Engineer: The target is a tail assembly chaperone: MASFNVNAARAQRLEALGRGWSFELDGDTFELPTELSRTTAKALRRLDDDDVDGLLKLLLGAEQFARFEKHDVTMQDIGAILNAYGKETGLGLGEG

The starting binder is this antibody Fv: VH: QVQLVQSGAEVKKPGASVKVSCKASGYTSILYRINWVRQAPGQGLEWMGDIMFFVGITQYDKKFQGRVTMTRDTSISTAYMELSRLRSDDTAVYYCARRGFLLLLVDDTLVWGQGTTVTVSS VL: DIQMTQSPSFLSASVGDRVTITCRASQGISKSLAWYQQKPEKAPKRLIYAASNLDSGVPSRFSGSGSGTEFTLTISSLQPEDFATYYCQQYYGYVWTFGQGTKLEIK

Predicted structure:
Amino acid sequence: MASFNVNAARAQRLEALGRGWSFELDGDTFELPTELSRTTAKALRRLDDDDVDGLLKLLLGAEQFARFEKHDVTMQDIGAILNAYGKETGLGLGEG
Amino acid sequence: QVQLVQSGAEVKKPGASVKVSCKASGYTSILYRINWVRQAPGQGLEWMGDIMFFVGITQYDKKFQGRVTMTRDTSISTAYMELSRLRSDDTAVYYCARRGFLLLLVDDTLVWGQGTTVTVSS
Amino acid sequence: DIQMTQSPSFLSASVGDRVTITCRASQGISKSLAWYQQKPEKAPKRLIYAASNLDSGVPSRFSGSGSGTEFTLTISSLQPEDFATYYCQQYYGYVWTFGQGTKLEIK
Repeated sequence: MASFNVNAARAQRLEALGRGWSFELDGDTFELPTELSRTTAKALRRLDDDDVDGLLKLLLGAEQFARFEKHDVTMQDIGAILNAYGKETGLGLGEG
Repeated sequence: QVQLVQSGAEVKKPGASVKVSCKASGYTSILYRINWVRQAPGQGLEWMGDIMFFVGITQYDKKFQGRVTMTRDTSISTAYMELSRLRSDDTAVYYCARRGFLLLLVDDTLVWGQGTTVTVSS
Repeated sequence: DIQMTQSPSFLSASVGDRVTITCRASQGISKSLAWYQQKPEKAPKRLIYAASNLDSGVPSRFSGSGSGTEFTLTISSLQPEDFATYYCQQYYGYVWTFGQGTKLEIK
């Protein structure tokens, strides 16, 4: 009985989508995930609807979020980033 | 919970415009997208576009590009869809639908308005 | 643009039957697929999201499966209240595309 190979499926997915989705802000570069760990997915399900900072912390991770916060970022900027991310990766942030 | 209440039925002549409103009531946040979907009599569901409520970013299906405008007024929790240069085949029920910002990753509700009938006839 | 092809367009079945409706995407959409039920003169009601997750309050006789380009809605034991038109809907990248619908009639 043949078994499903998780590592092979993962490699194929990463080859097709890449490891992350990048954006630039004020000469700094950031990366959002193209796949979510089970832990991150659980944490995202616990966020309040309005918790934009919580969302960004979970997607960027602690190190990148600390760098991100040093920039003067507007809500319009955050909206544009998340909109492009969902459109380009298909993760469907907010639209599912 | 959130409810979406749409403006009343409209009867229009070809060449006119219609503007349908969609007001959220109850507790609401601004972190959602409002989608507009129409359904002609006896036909299926047709997506027209959406608007990201908190920043006003829009996208439109190619079929409606140039004829549709989607806007919102955050002070009254209301989204609008305006369709211009109406034709008889624009006769349909027009729905707004709210989906939470994190719906795929969060067990969020999808809410539909009650629909607005627009009749285009001479 | 992603197109959704749904089959069958019409389905006639009896109470208690198992029914299956399929939906095909013109390109990969991962699991960004929802199923809707619509009754006459009502707004659509979402049954399933992310291909297989039941929405709140949806009976367990409804199930969904699939990934990529091929998706299936199953009703394991048809009930009288399941008379409706069913739509699949992709939402990859915030764009919505509906299948043409399946009208489910009871004998």

How does it sit?

Analyst: Heavy CDR2 lies along the target's helix from Q76 to N83, heavy CDR1 meets D49, D50 and V52, and heavy CDR3 reaches L44, L55 and L82. Light CDR3 covers the helix's end and the tail beyond. All structures and binding effects here are computed, not measured. Numbering is sequential along each chain; binder residues are marked heavy or light, and the rest are the target's.

Engineer: Heavy R99 rests against E95, and heavy F101 against L55 and L82. With heavy R99K and F101Y, which way would binding move?

Analyst: Downward, most likely. No reliable pose emerges, but tyrosine's hydroxyl may be unwelcome between two leucines.

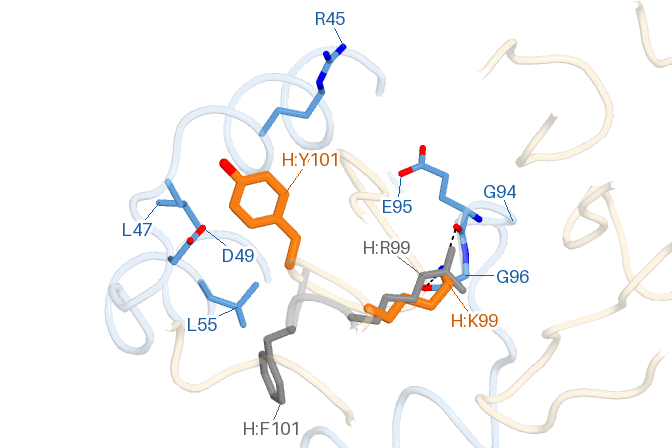
Heavy F101Y and R99K near target L55 and E95, with old side chains gray, new ones orange and target residues blue. In every panel, a dashed line is a polar contact in that particular model; the discussion ignores those that don't recur across predictions.

Engineer: Heavy R33 hydrogen-bonds to N83, while heavy N35 has no steady contact. Are heavy R33S and N35D a gain or a loss?

Analyst: Seemingly a large loss. The placement is uncertain, though serine is probably too short to replace arginine's bond.

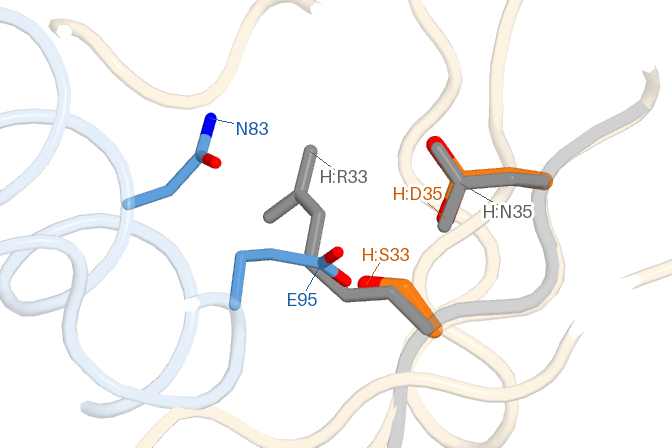
Heavy R33S and N35D overlaid on the earlier pose, near target N83 and E95.

Engineer: Take heavy N35Y and V106L with light Y92T. Heavy V106 touches R45; light Y92 touches T89 and G90, bonding to T89's backbone. Do these mutations damage the interface?

Analyst: Yes, binding likely suffers. There is no dependable pose to explain it, although a bulky ring at heavy 35 might crowd the antibody's own loops.

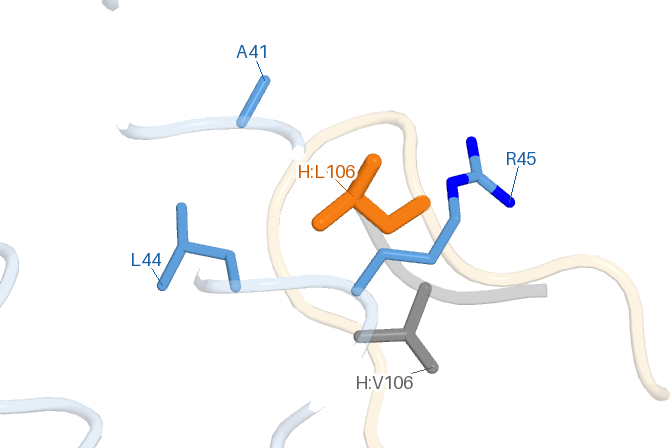
Heavy V106L beside target A41, L44 and R45.

Engineer: Heavy M52 lies on G79 and N83, and heavy V106 still on R45. What is predicted for heavy M52F with V106I?

Analyst: Improvement. This becomes the incumbent, the design that further mutations build on. The pose shifts: heavy F52 keeps both partners, heavy I106 meets L44, heavy F54 gains I78 and heavy I57 gains N83, while light Y92 loses its hydrogen bond. A flat ring plausibly suits the helix surface that glycine leaves open, though either mutation could be responsible.

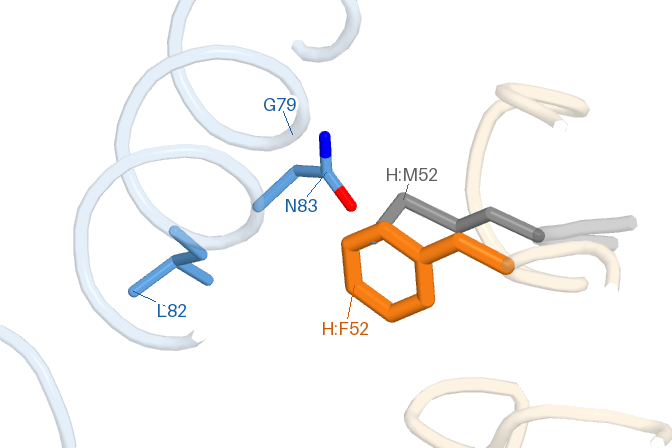
Heavy M52F beside target G79, L82 and N83.

Engineer: Heavy F52 now covers G79 and N83, and light Y92 touches G90. Would heavy F52M with light Y92H hurt?

Analyst: Yes, it's predicted to hurt badly, leaving no clear pose. The shifted arrangement may depend on the phenylalanine, but histidine could also contribute.

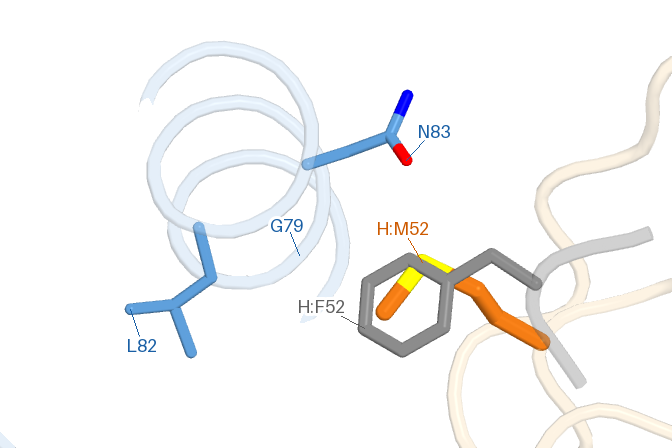
Heavy F52M beside target G79, L82 and N83.

Engineer: Heavy F54 nestles among V52, M75, I78 and G79. Heavy R98 grazes D49, and light G93 skims G86, K87, G90 and L91. Explain what heavy F54R and R98D with light G93N do.

Analyst: They sharply impair predicted binding. The new contacts are unresolved, but arginine would bring a charge into a greasy patch, which is probably costly.

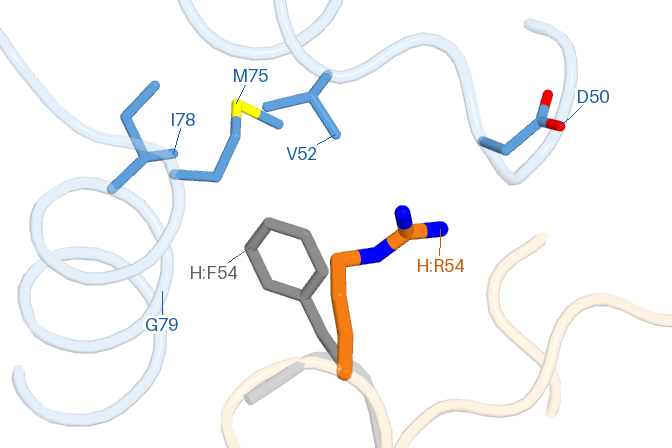
Heavy F54R overlaid on the earlier pose, near target V52, M75, I78 and G79.

Engineer: Heavy L31 contacts D49 and V52, and light G93 only brushes the target. If the incumbent acquires heavy L31E and light G93M, where does binding go?

Analyst: Steeply downward, most likely. Without a trustworthy pose, my inference is that glutamate is repelled by D49 and D50.

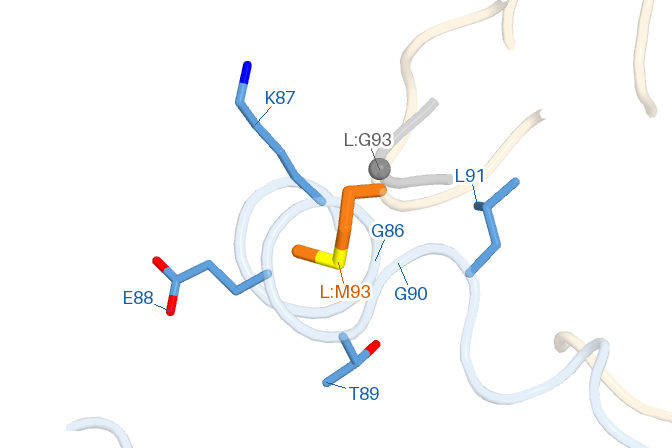
Light G93M overlaid on the earlier pose, near target G86 through L91.

Engineer: Heavy L31I replaces that same leucine on D49 and V52, and heavy V55N replaces a valine on Q76 and G79. Together, gain or loss?

Analyst: Seemingly a severe loss, with no settled pose. Asparagine may be too polar for that spot, or isoleucine's branching may fit poorly.

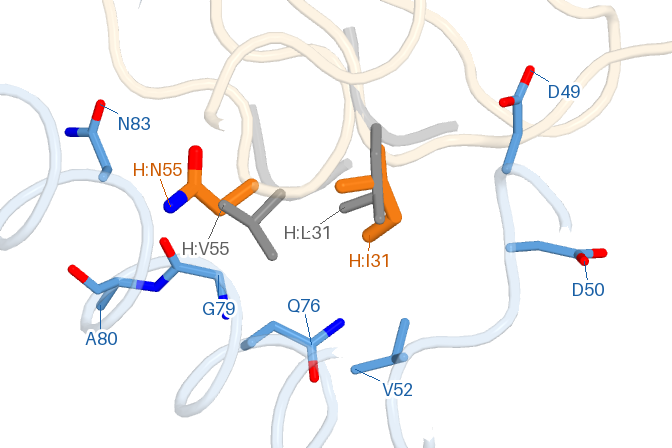
Heavy L31I and V55N near target D49, V52, Q76 and G79.

Engineer: Heavy R33 bonds to N83, heavy L102 leans on L55, and light A50 has no stable partner. Do heavy R33K and L102F with light A50L damage the interface?

Analyst: Yes, binding likely suffers greatly. The geometry is uncertain, so crowding by the two larger side chains is only a guess.

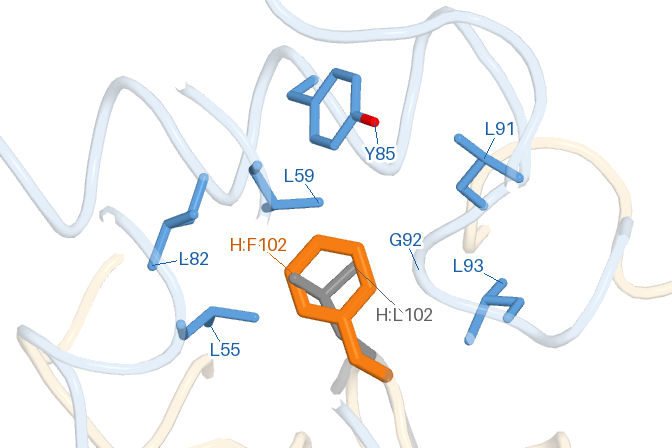
Heavy L102F near target L55, L59, L82 and Y85.

Engineer: Heavy S29 touches D49 and bonds to its backbone, light G93 makes glancing contacts, and light Y94 covers G86, K87 and L91. What is your prediction for heavy S29G with light G93R and Y94F?

Analyst: Improvement. All three carry forward. Heavy G29 hardly contacts the target, but heavy I30 and L31 gain backbone-to-backbone bonds with D49, perhaps because glycine frees the loop. Light R93 lies along K87 and bonds to its backbone, while light F94 keeps G86 and K87. These additions may outweigh losing heavy L105's contact with L93 and light S32's bond to G90.

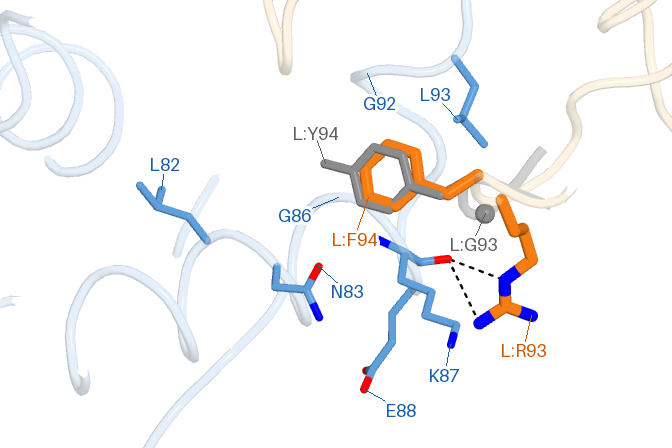
Light Y94F and G93R near target G86, K87 and L93.

Engineer: Heavy R33 still bonds to N83, heavy I57 touches A80 and N83, and heavy I106 meets A41, L44 and R45. Would heavy R33K, I57Y and I106F hurt?

Analyst: Yes, they're predicted to hurt considerably. Heavy K33 keeps the bond, and heavy Y57 covers G79 and A80 and bonds to Q76's backbone. However, heavy F106 retains only R45, heavy I30 loses its D49 bond, heavy F52 leaves L82 and heavy V55 leaves Q76. The added rings may unseat their neighbors.

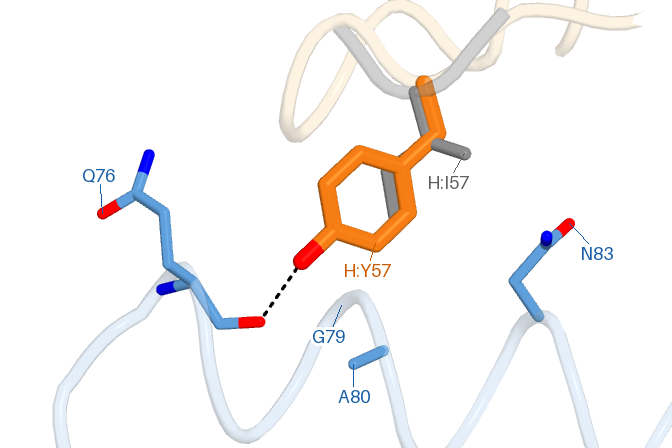
Heavy I57Y beside target Q76, G79, A80 and N83.

Engineer: Heavy V55 sits on Q76 and G79, and light R93 holds K87. Explain the effect of heavy V55N with light R93N.

Analyst: They greatly impair modelled binding, and no convincing pose remains. Both designs containing heavy V55N fare badly, suggesting a nonpolar preference there, though neither isolates it. Light N93 may also be too short for the K87 bond.

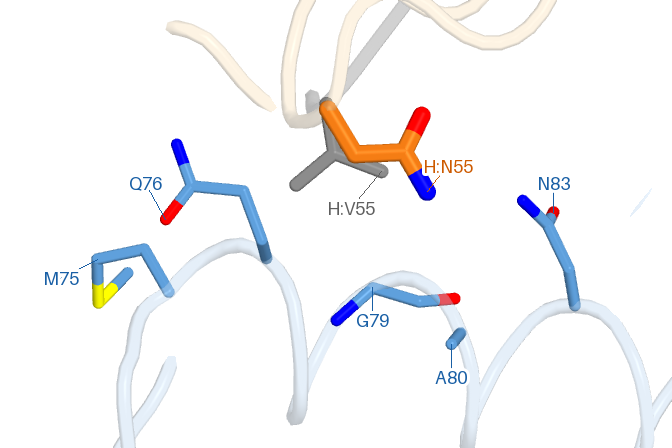
Heavy V55N near target M75, Q76 and G79.

Engineer: Heavy F54 occupies the V52, M75, I78 and G79 patch, heavy L104 touches G92 and L93, and light Y92 now lacks a steady contact. Which way do heavy F54T and L104Y with light Y92R move binding?

Analyst: Far downward, most likely. The complex is poorly defined, but threonine probably cannot fill the ring's space.

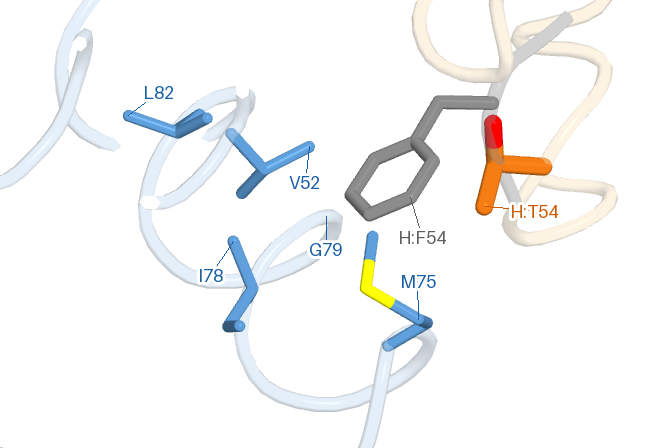
Heavy F54T near target V52, M75, I78 and G79.

Engineer: Heavy I30 touches D50 and shares a backbone bond with D49; light Y92 remains unengaged. Are heavy I30T and light Y92L a gain or a loss?

Analyst: Seemingly a gain, and both join the incumbent. Heavy T30 bonds to D50 through its backbone and side chain, plausibly because a hydroxyl suits a carboxylate. In exchange, heavy L31 loses its hold on D49, heavy R98 loses a salt bridge to it, and light R93's positive charge sits near K87's. Light L92 has no steady partner, so contacts don't explain any part it plays.

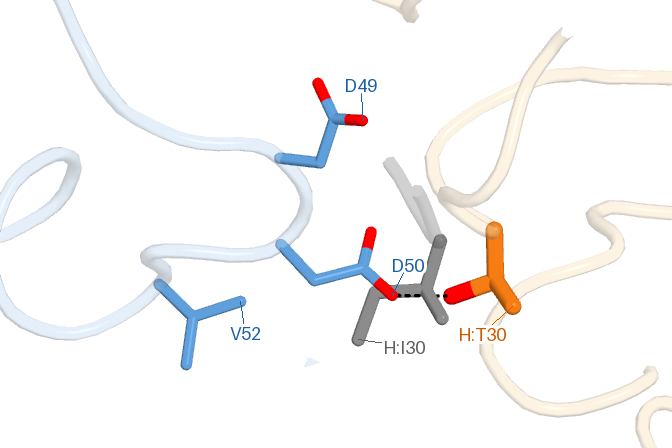
Heavy I30T beside target D49, D50 and V52.

Engineer: Heavy F52 spans G79, L82 and N83, while heavy R99 just brushes G92 and L93. Do heavy F52M and R99K damage the interface?

Analyst: Yes, binding likely suffers severely. Heavy M52 misses L82, heavy K99 has no stable contact, and heavy T30 loses both D50 bonds. Heavy L31 regains D49, heavy I57 gains G79 and the like charges separate, apparently without compensating.

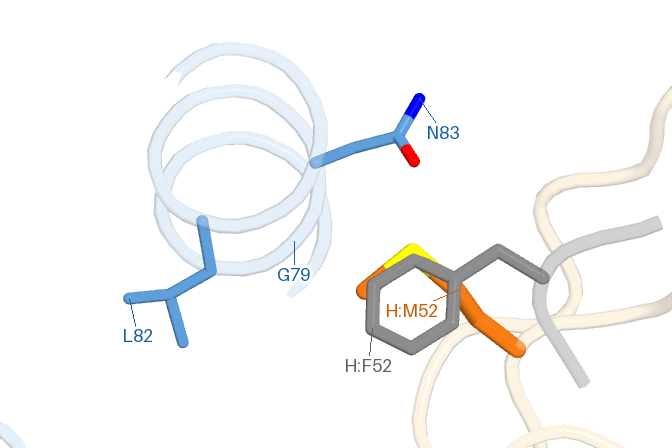
Heavy F52M near target G79, L82 and N83.

Engineer: Which design comes out best overall?

Analyst: The one carrying heavy S29G, I30T, M52F and V106I with light Y92L, G93R and Y94F. It is predicted to bind far better than the start, with moderate confidence in its interface: VH: QVQLVQSGAEVKKPGASVKVSCKASGYTGTLYRINWVRQAPGQGLEWMGDIFFFVGITQYDKKFQGRVTMTRDTSISTAYMELSRLRSDDTAVYYCARRGFLLLLIDDTLVWGQGTTVTVSS VL: DIQMTQSPSFLSASVGDRVTITCRASQGISKSLAWYQQKPEKAPKRLIYAASNLDSGVPSRFSGSGSGTEFTLTISSLQPEDFATYYCQQYLRFVWTFGQGTKLEIK

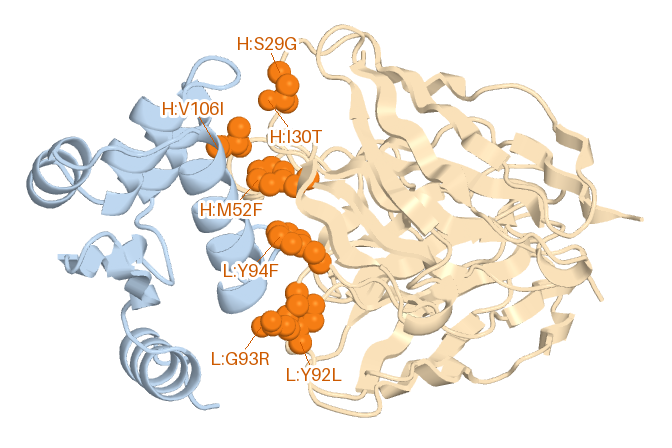
The whole final complex, target pale blue and binder pale orange, with side chains that differ from the start as orange spheres.

Engineer: What does this target want from a binder?

Analyst: The predictions favor a nonpolar core around G79: phenylalanines at heavy 52 and 54, flanked by heavy V55 and I57, with heavy I106 reaching L44. Around that, they favor hydrogen bonds, from heavy R33 to N83 and from heavy T30, beside a flexible glycine, to D50. Light R93 and F94 supply a long side chain and a ring against K87, while light 92 can do without tyrosine.

They disfavor charged or small polar residues at heavy 54, asparagine at heavy 55, an acid at heavy 31, a return to methionine at heavy 52, and added rings at heavy 57, 102 and 106. Every design combines mutations, so each single-position preference remains an inference.